# Designing a helical minibinder against a Lin0512 family protein

The site on this Lin0512 family protein asks for two kinds of chemistry at once. Its strands and loops present greasy side chains, while its helices present arginines, a lysine and an aspartate. A binder has to cover the first set without leaving the second short of polar partners. Every structure and binding effect described here is computed, and nothing has been measured.

Target sequence: MTVIFIELGMGVDLHGQDATVAAKRACRDAIQENSMPGLRSILPGNTLDNMKVRVKLGVPVPAEQVDIEEVKKSFPYGQVEVEIVPGGLICSSGVVLPDKGDKNDEVIIVNAAVEVGY

Starting minibinder, 92 residues: GESLLLAFKRITIEQLDKYNELQEKGDPNYKERGKSLKDEMIRKGRELVEEEGDGEEAKRLEKLIERVKKMSFMLAAIAVLAADEEFLEENQ

Predicted starting complex, target first:
């Protein structure tokens, strides 16, 4: 893969203790609509069809708790591959809001590194 | 009662929830709105300090506020949620 750029993102899940939610937010945080102007013109064949996207997620829970296919939905174009590695953070906030779905006070933080290229 | 730190954490959760809702709705300016959410988080935190007065809790909360206002919204929010009283005392 020839890397054109790398974006970094961070996502937080406050209420579901859900690593997939945090991961999707991290990916969305890494991708900004204005961060890729003119991308089509620098890709082979001037098309997004040849774009490759590699996502490395730092996750503080076992990798099987992350729904990779849901995370891939954050990327509307390209051939997307997702790799999960140990990372991120869990912190105990001391605040539990059952009405918002909290089962405990843990906040899940996921980091994303998104490489875009061909 | 709830400690000042826990009250500030609840305020922070409210602001971070709004941020996440904006992102989920696809607001194209959600990151820019994070600046306003941080300002509101800080303003409400200072109200807690003013209501408490000159206690040690109020002084520690004010120091935390001064540290996090220099950060981006996301980093500021995480720093507040991860903080505890023993950590704040050791870093005085």
């Amino acid at each position: 893969m020839t890397v054109i750029f790398i974006e970094l993102g961070m996502g937080v899940d406050l209420h579901g203790q859900d690593a997939t939610v945090a991961a999707k937010r991290a990916c969305r945080d890494a991708i900004q609509e204005n961060s890729m102007p003119g991308l089509r013109s620098i890709l082979p064949g001037n098309t997004l069809d040849n774009m490759k996207v590699r996502v490395k997620l730092g996750v503080p829970v076992p990798a099987e708790q992350v729904d990779i296919e849901e995370v891939k939905k954050s990327f509307p174009y390209g051939q997307v591959e997702v790799e999960i590695v140990p990372g991120g953070l869990i912190c105990s906030s001391g605040v539990v809001l059952p009405d918002k779905g909290d089962k405990n006070d843990e906040v899940i933080i996921v980091n994303a590194a998104v490489e875009v290229g061909y | 009662g709830e400690s000042l730190l826990l009250a500030f954490k609840r305020i922070t959760i409210e602001q971070l929830d709004k941020y996440n809702e904006l992102q989920e709705k696809g607001d194209p300016n959600y990151k820019e709105r994070g600046k306003s959410l941080k300002d509101e988080m800080i303003r409400k935190g200072r109200e807690l300090v003013e209501e408490e007065g000159d206690g040690e809790e109020a002084k520690r909360l004010e120091k935390l506020i001064e540290r996090v206002k220099k950060m981006s919204f996301m980093l500021a929010a995480i720093a507040v949620l991860a903080a505890d009283e023993e950590f704040l005392e050791e870093n005085q």

The binder meets the target mainly through helices 1 and 4, with a contribution from helix 2. Each step mutates the parent sequence, meaning the best design so far, and is judged against it. All mutations are in the binder.

Step 1. G1S + Q23V has no appreciable predicted effect on binding. Binder position 1 stays clear of the target. On helix 1, Q23 lies against target R25 and R28 and hydrogen-bonds to the R25 backbone. Valine keeps the packing without the bond, which suggests the bond is dispensable. The parent sequence stays.

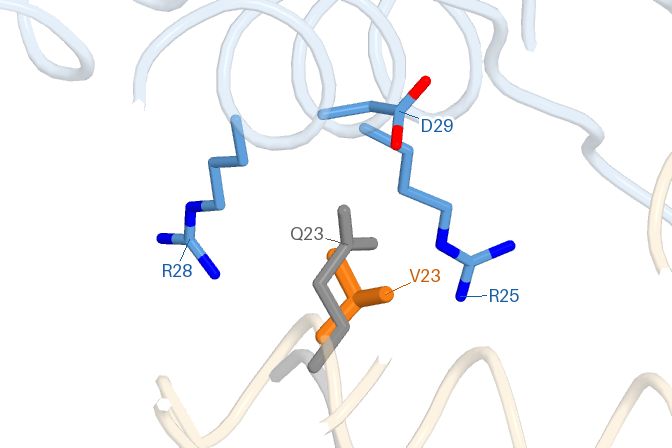
Q23V beside target R25, R28 and D29, with the old side chain in gray, the new one in orange and target residues in blue. Only one of the repeated predictions is pictured each time, with dashes for its possible hydrogen bonds; the discussion ignores those that don't recur across predictions.

Step 2. With I13S + D17E + E24V + K31A, predicted binding moves sharply downward, and the variant has no reliable placement on the target. In the parent sequence, I13 covers target L14 and V95, D17 engages target H15 and K100, and K31 pairs with target D29. Shrinking a hydrophobic side chain, lengthening one acid and deleting two charges could each hurt. None is kept.

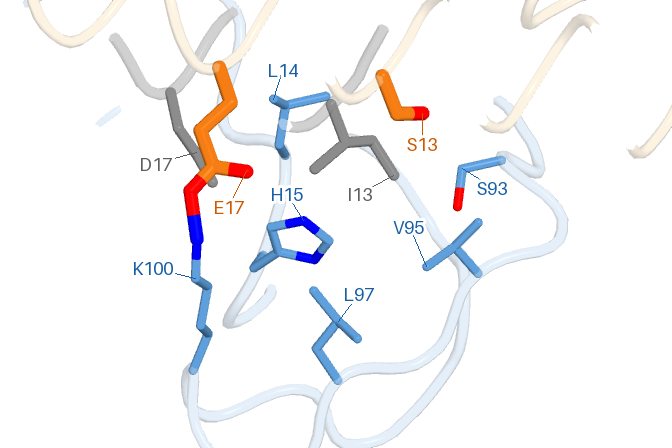
D17E and I13S, shown with target L14, H15, V95 and K100.

Step 3. Binding-wise, the E24K + K31R variant is predicted to be impaired. Arginine reproduces the contacts of K31 with target D29, including the salt bridge. Binder position 24 only grazes the target, but it now carries a positive charge near target R28, so repulsion is a plausible cause. The pair is dropped.

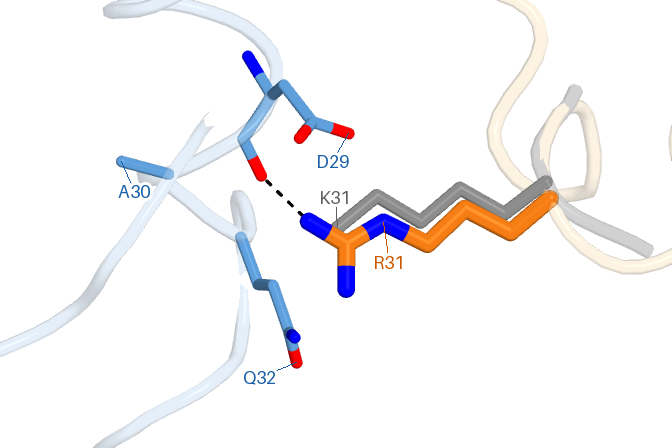
K31R near target D29, A30 and Q32.

Step 4. Per the model, E24F + K31H probably impairs recognition of the target. Histidine at position 31, on helix 2, hydrogen-bonds to target D29 and E33 but gives up the salt bridge. Phenylalanine merely brushes target R28. Both mutations remove a charge that complements the nearby surface, which may explain the loss, and neither is retained.

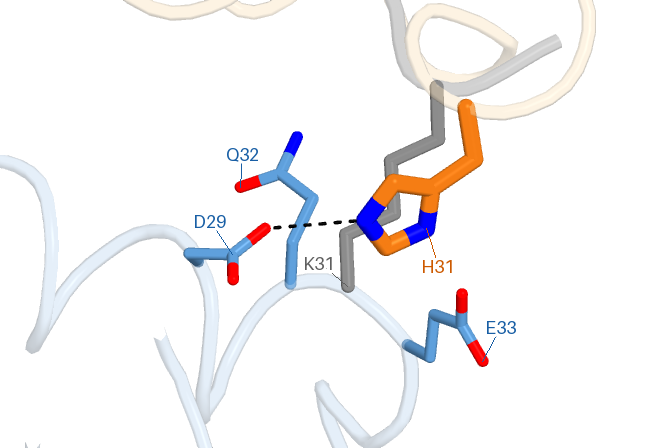
K31H with target D29, Q32 and E33.

Step 5. L16M + D17N + Y19R + E24N likely makes a much poorer binder than the parent sequence. M16 still rests on target V12 and L14, R19 gains a salt bridge to target D29, and N24 hydrogen-bonds to target R28. Neutral N17, however, keeps its hydrogen bond to target H15 while losing the salt bridge to target K100. Removing two acids from helix 1 may outweigh the new contacts. The set is discarded.

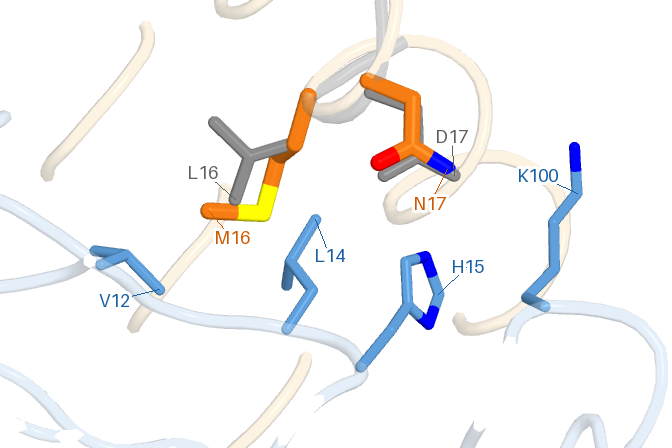
D17N and L16M alongside target V12, L14, H15 and K100.

Step 6. Next comes L6Q + E24D, predicted to bind about as tightly as the parent sequence. The shorter acid at position 24 forms a salt bridge with target R25, which glutamate hardly reaches. Meanwhile, polar Q6 loses most of leucine's contact with target G94. A gain and a loss may be cancelling, or both may be minor. The parent sequence is unchanged.

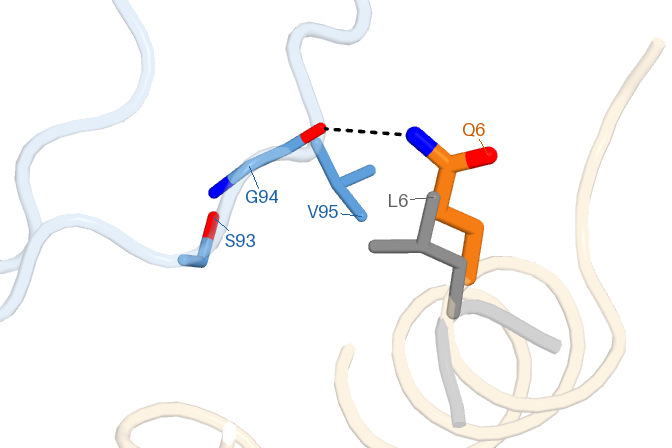
L6Q next to target S93, G94 and V95.

Step 7. The prediction for I13E + E24R is strongly unfavorable, with no dependable bound structure. Glutamate replaces an isoleucine that sits on target L14 and V95, where a charge would be costly to bury. Arginine brings a positive charge toward target R25 and R28. Either mismatch could be responsible, and both are left behind.

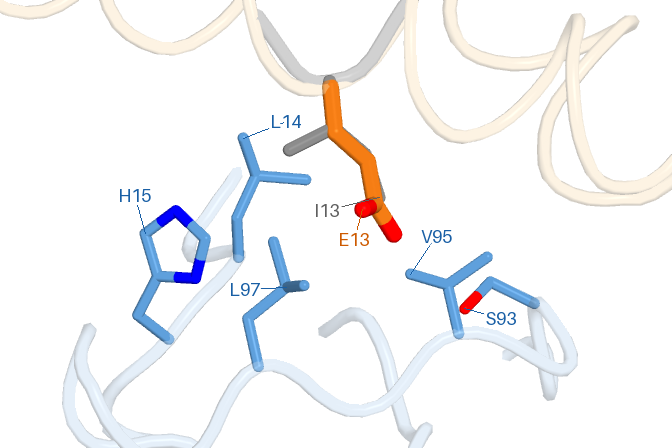
I13E, with the variant laid onto the earlier design's pose, near target L14, H15, V95 and L97.

Step 8. For L16T + A82R, the direction of predicted binding is steeply downward, and the complex cannot be modelled with confidence. L16 normally covers target V12 and L14, and threonine is smaller and more polar. On helix 4, A82 sits against target C91, where a long, charged arginine may not fit. The pair is set aside.

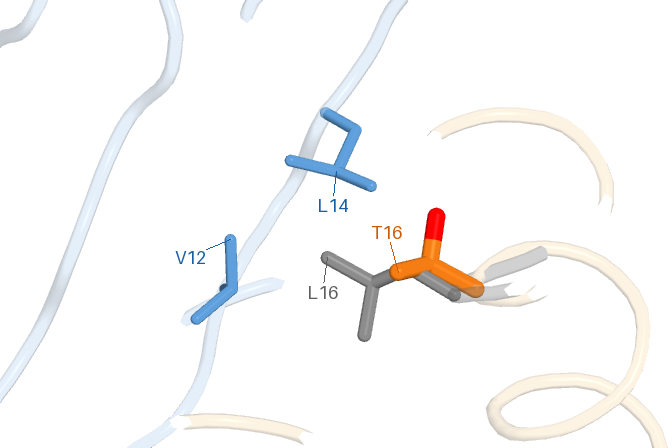
L16T with target V12 and L14.

Step 9. In terms of predicted binding, the L16I + I78V variant is essentially unchanged. I16 keeps target L14 but lets go of V12. V78, on helix 4, keeps target I109 but loses M10 and V12. Binder M74 and L81 pick up target V12 and L14, respectively, so neighbors may compensate when the substitutions remain hydrophobic. The parent sequence stands.

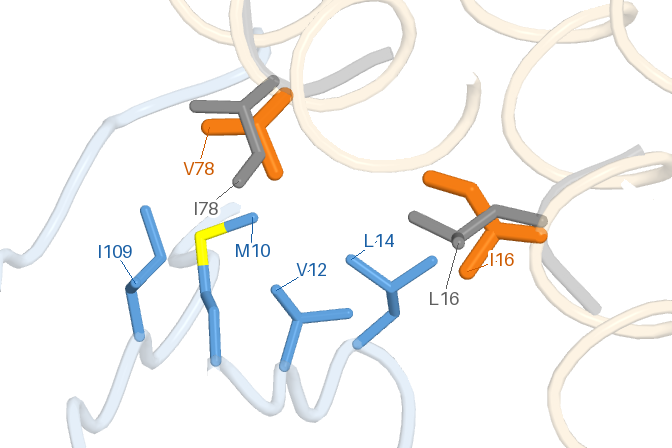
I78V and L16I among target M10, V12, L14 and I109.

Step 10. The model suggests that Y19F + E24Y weakens recognition of the target. Losing the hydroxyl at position 19 ends a faint contact with target D29, and Y24 only skims target R28. Binder R10 and I13 also lose target V95 and L14, respectively, but that happens in step 6 without a net cost. The missing acid at position 24 is a reasonable suspect. Neither mutation advances.

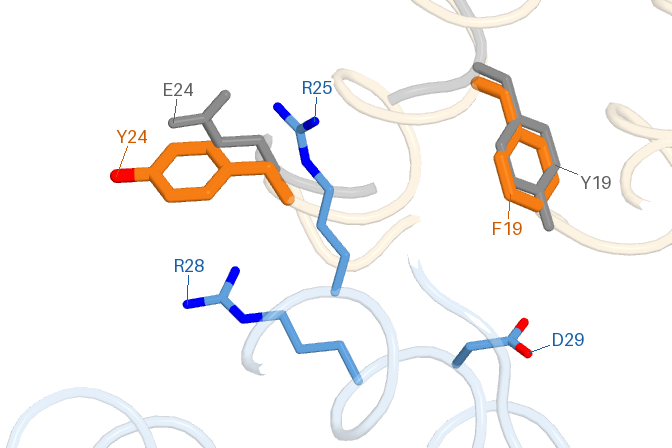
E24Y and Y19F near target R25, R28 and D29.

Step 11. N20H + L81I is likely on par with the parent sequence as a binder. H20 adds a hydrogen bond to target R25, while binder Q23 trades its bond to that residue's backbone for one with target R28. On helix 4, I81 keeps target V107 and also reaches S93. These look like roughly even exchanges, and they are not adopted.

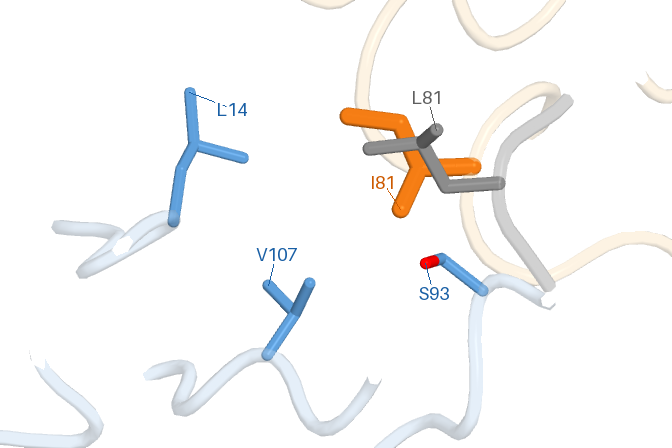
L81I with target L14, S93 and V107.

Step 12. When L6I + Q23V is evaluated, the result is expected to bind about as tightly as the parent sequence. I6 keeps target G94 and adds V95. V23 leaves target R25 but lies against R28 and hydrogen-bonds to it through the binder backbone. Both positions appear to accept a branched hydrophobic residue, and the parent sequence remains in place.

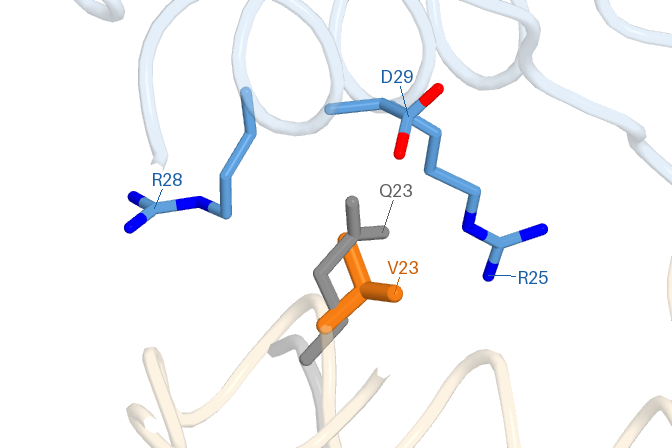
Q23V against target R25, R28 and D29.

Step 13. R10Y + N20W is predicted to have no real effect on binding. Y10 extends from target V95 to L97, and W20 spreads from target R25 onto V12 and L14. However, binder L6, K9 and L16 lose packing against target G94, S93 and L14, respectively. The rings may be redistributing contact more than adding it, and they are not carried forward.

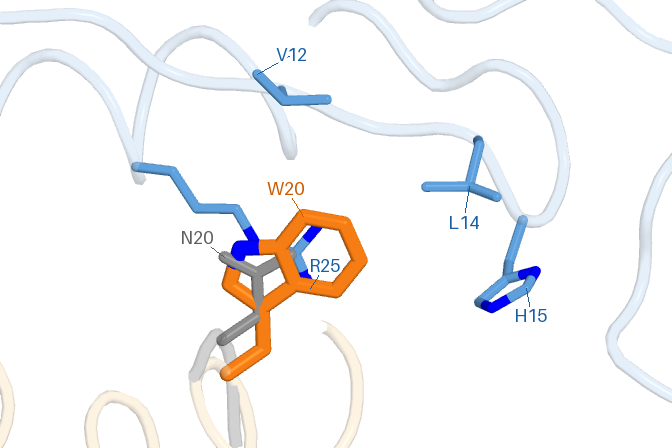
N20W beside target V12, L14, H15 and R25.

Step 14. With L16M + E24D + G55P + M74L, predicted binding moves upward. D24 forms a salt bridge with target R25 and a backbone hydrogen bond to target R28. M16 still covers target V12 and L14, L74 still covers target M10, and P55, on helix 3, makes no lasting contact with the target. The salt bridge is an appealing explanation, but it also appears in step 6 without a net gain, so no single mutation earns the credit. This variant becomes the parent sequence.

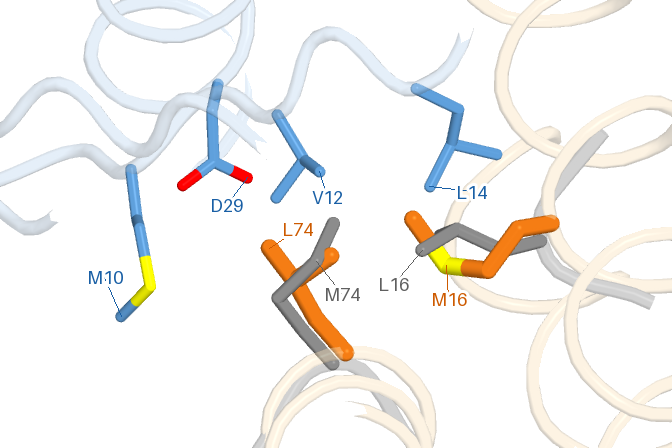
L16M and M74L with target M10, V12, L14 and D29.

Step 15. The D17E + D24E + L81R + A82G variant is predicted to be severely impaired, and its position on the target is uncertain. Both acids grow longer, possibly disturbing their pairing with target K100 and R25. On helix 4, arginine replaces a leucine lying against target S93, while glycine removes the methyl that meets target C91 and may loosen the helix. The step 14 design stays.

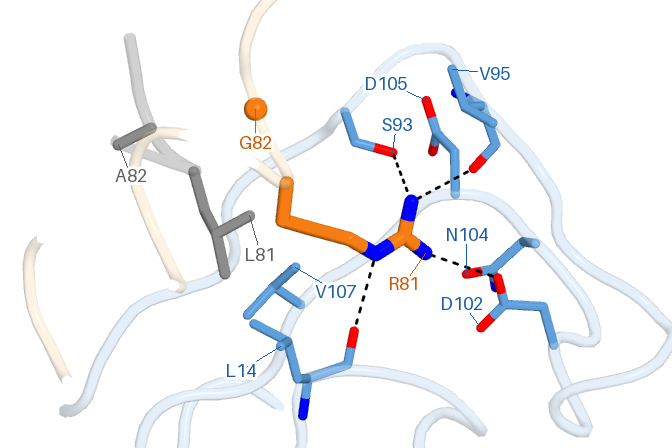
L81R and A82G near target L14, S93, V95 and V107.

Step 16. According to the model, Q23V + K25S probably enhances recognition of the target. V23 gives up glutamine's hydrogen bonds but still lies against target R25 and R28, and binder N20 gains a bond to the backbone of target V12. Binder position 25 has no stable target contact before or after. Since Q23V brings no net gain in steps 1 and 12, the benefit may depend on the new background or on removing a positive charge near the target's arginines. The contacts do not settle it. Both mutations are kept.

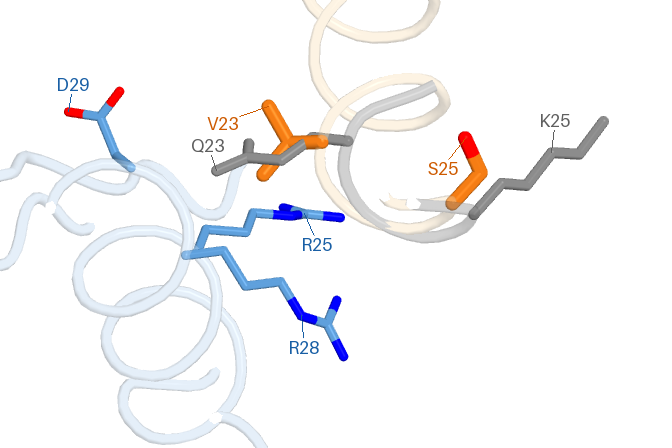
Q23V and K25S with target R25, R28 and D29.

The best design overall is the step 16 variant, which carries L16M + Q23V + E24D + K25S + G55P + M74L. It has a confidently modelled interface and is predicted to bind better than the starting design.

Final sequence: GESLLLAFKRITIEQMDKYNELVDSGDPNYKERGKSLKDEMIRKGRELVEEEGDPEEAKRLEKLIERVKKMSFLLAAIAVLAADEEFLEENQ

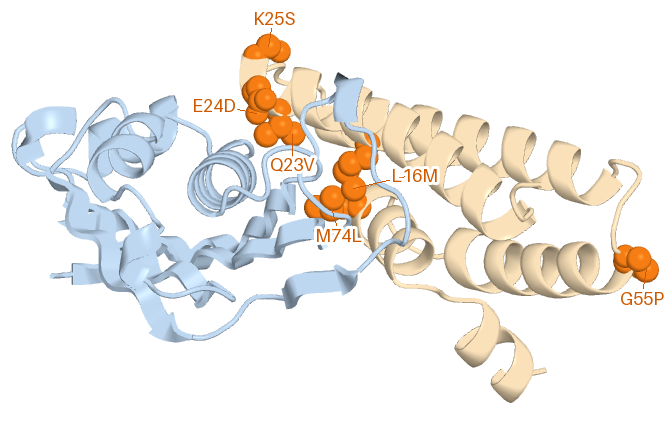
The whole final complex, with the target in pale blue, the binder in pale orange and side chains that differ from the start as orange spheres.

So what does this target want? The predictions favor a hydrophobic core contact, with binder I13 on target V95 and L97, M16 on target L14, and L74, L75 and I78 over the target's M10, V12 and I109 patch. Binder L81 and a small A82 continue it along target S93 and C91. Similar hydrophobic replacements appear acceptable at binder positions 16, 74, 78 and 81.

Around that core, the predictions favor complementary charges: binder D17 for target H15 and K100, D24 for target R25, and K31 for target D29 and E33. Valine suits binder position 23, where it lies along the target's arginines. Binder positions 6, 10 and 20 look more permissive, though added aromatic bulk at the latter two brings no predicted gain.

The changes to avoid are polar or charged residues at binder positions 13 and 16, arginine at 81 or 82, any departure from aspartate at 17, and loss of the acid at 24. Each appears only in variants predicted to bind worse, but always alongside other mutations, so their individual costs remain inferences.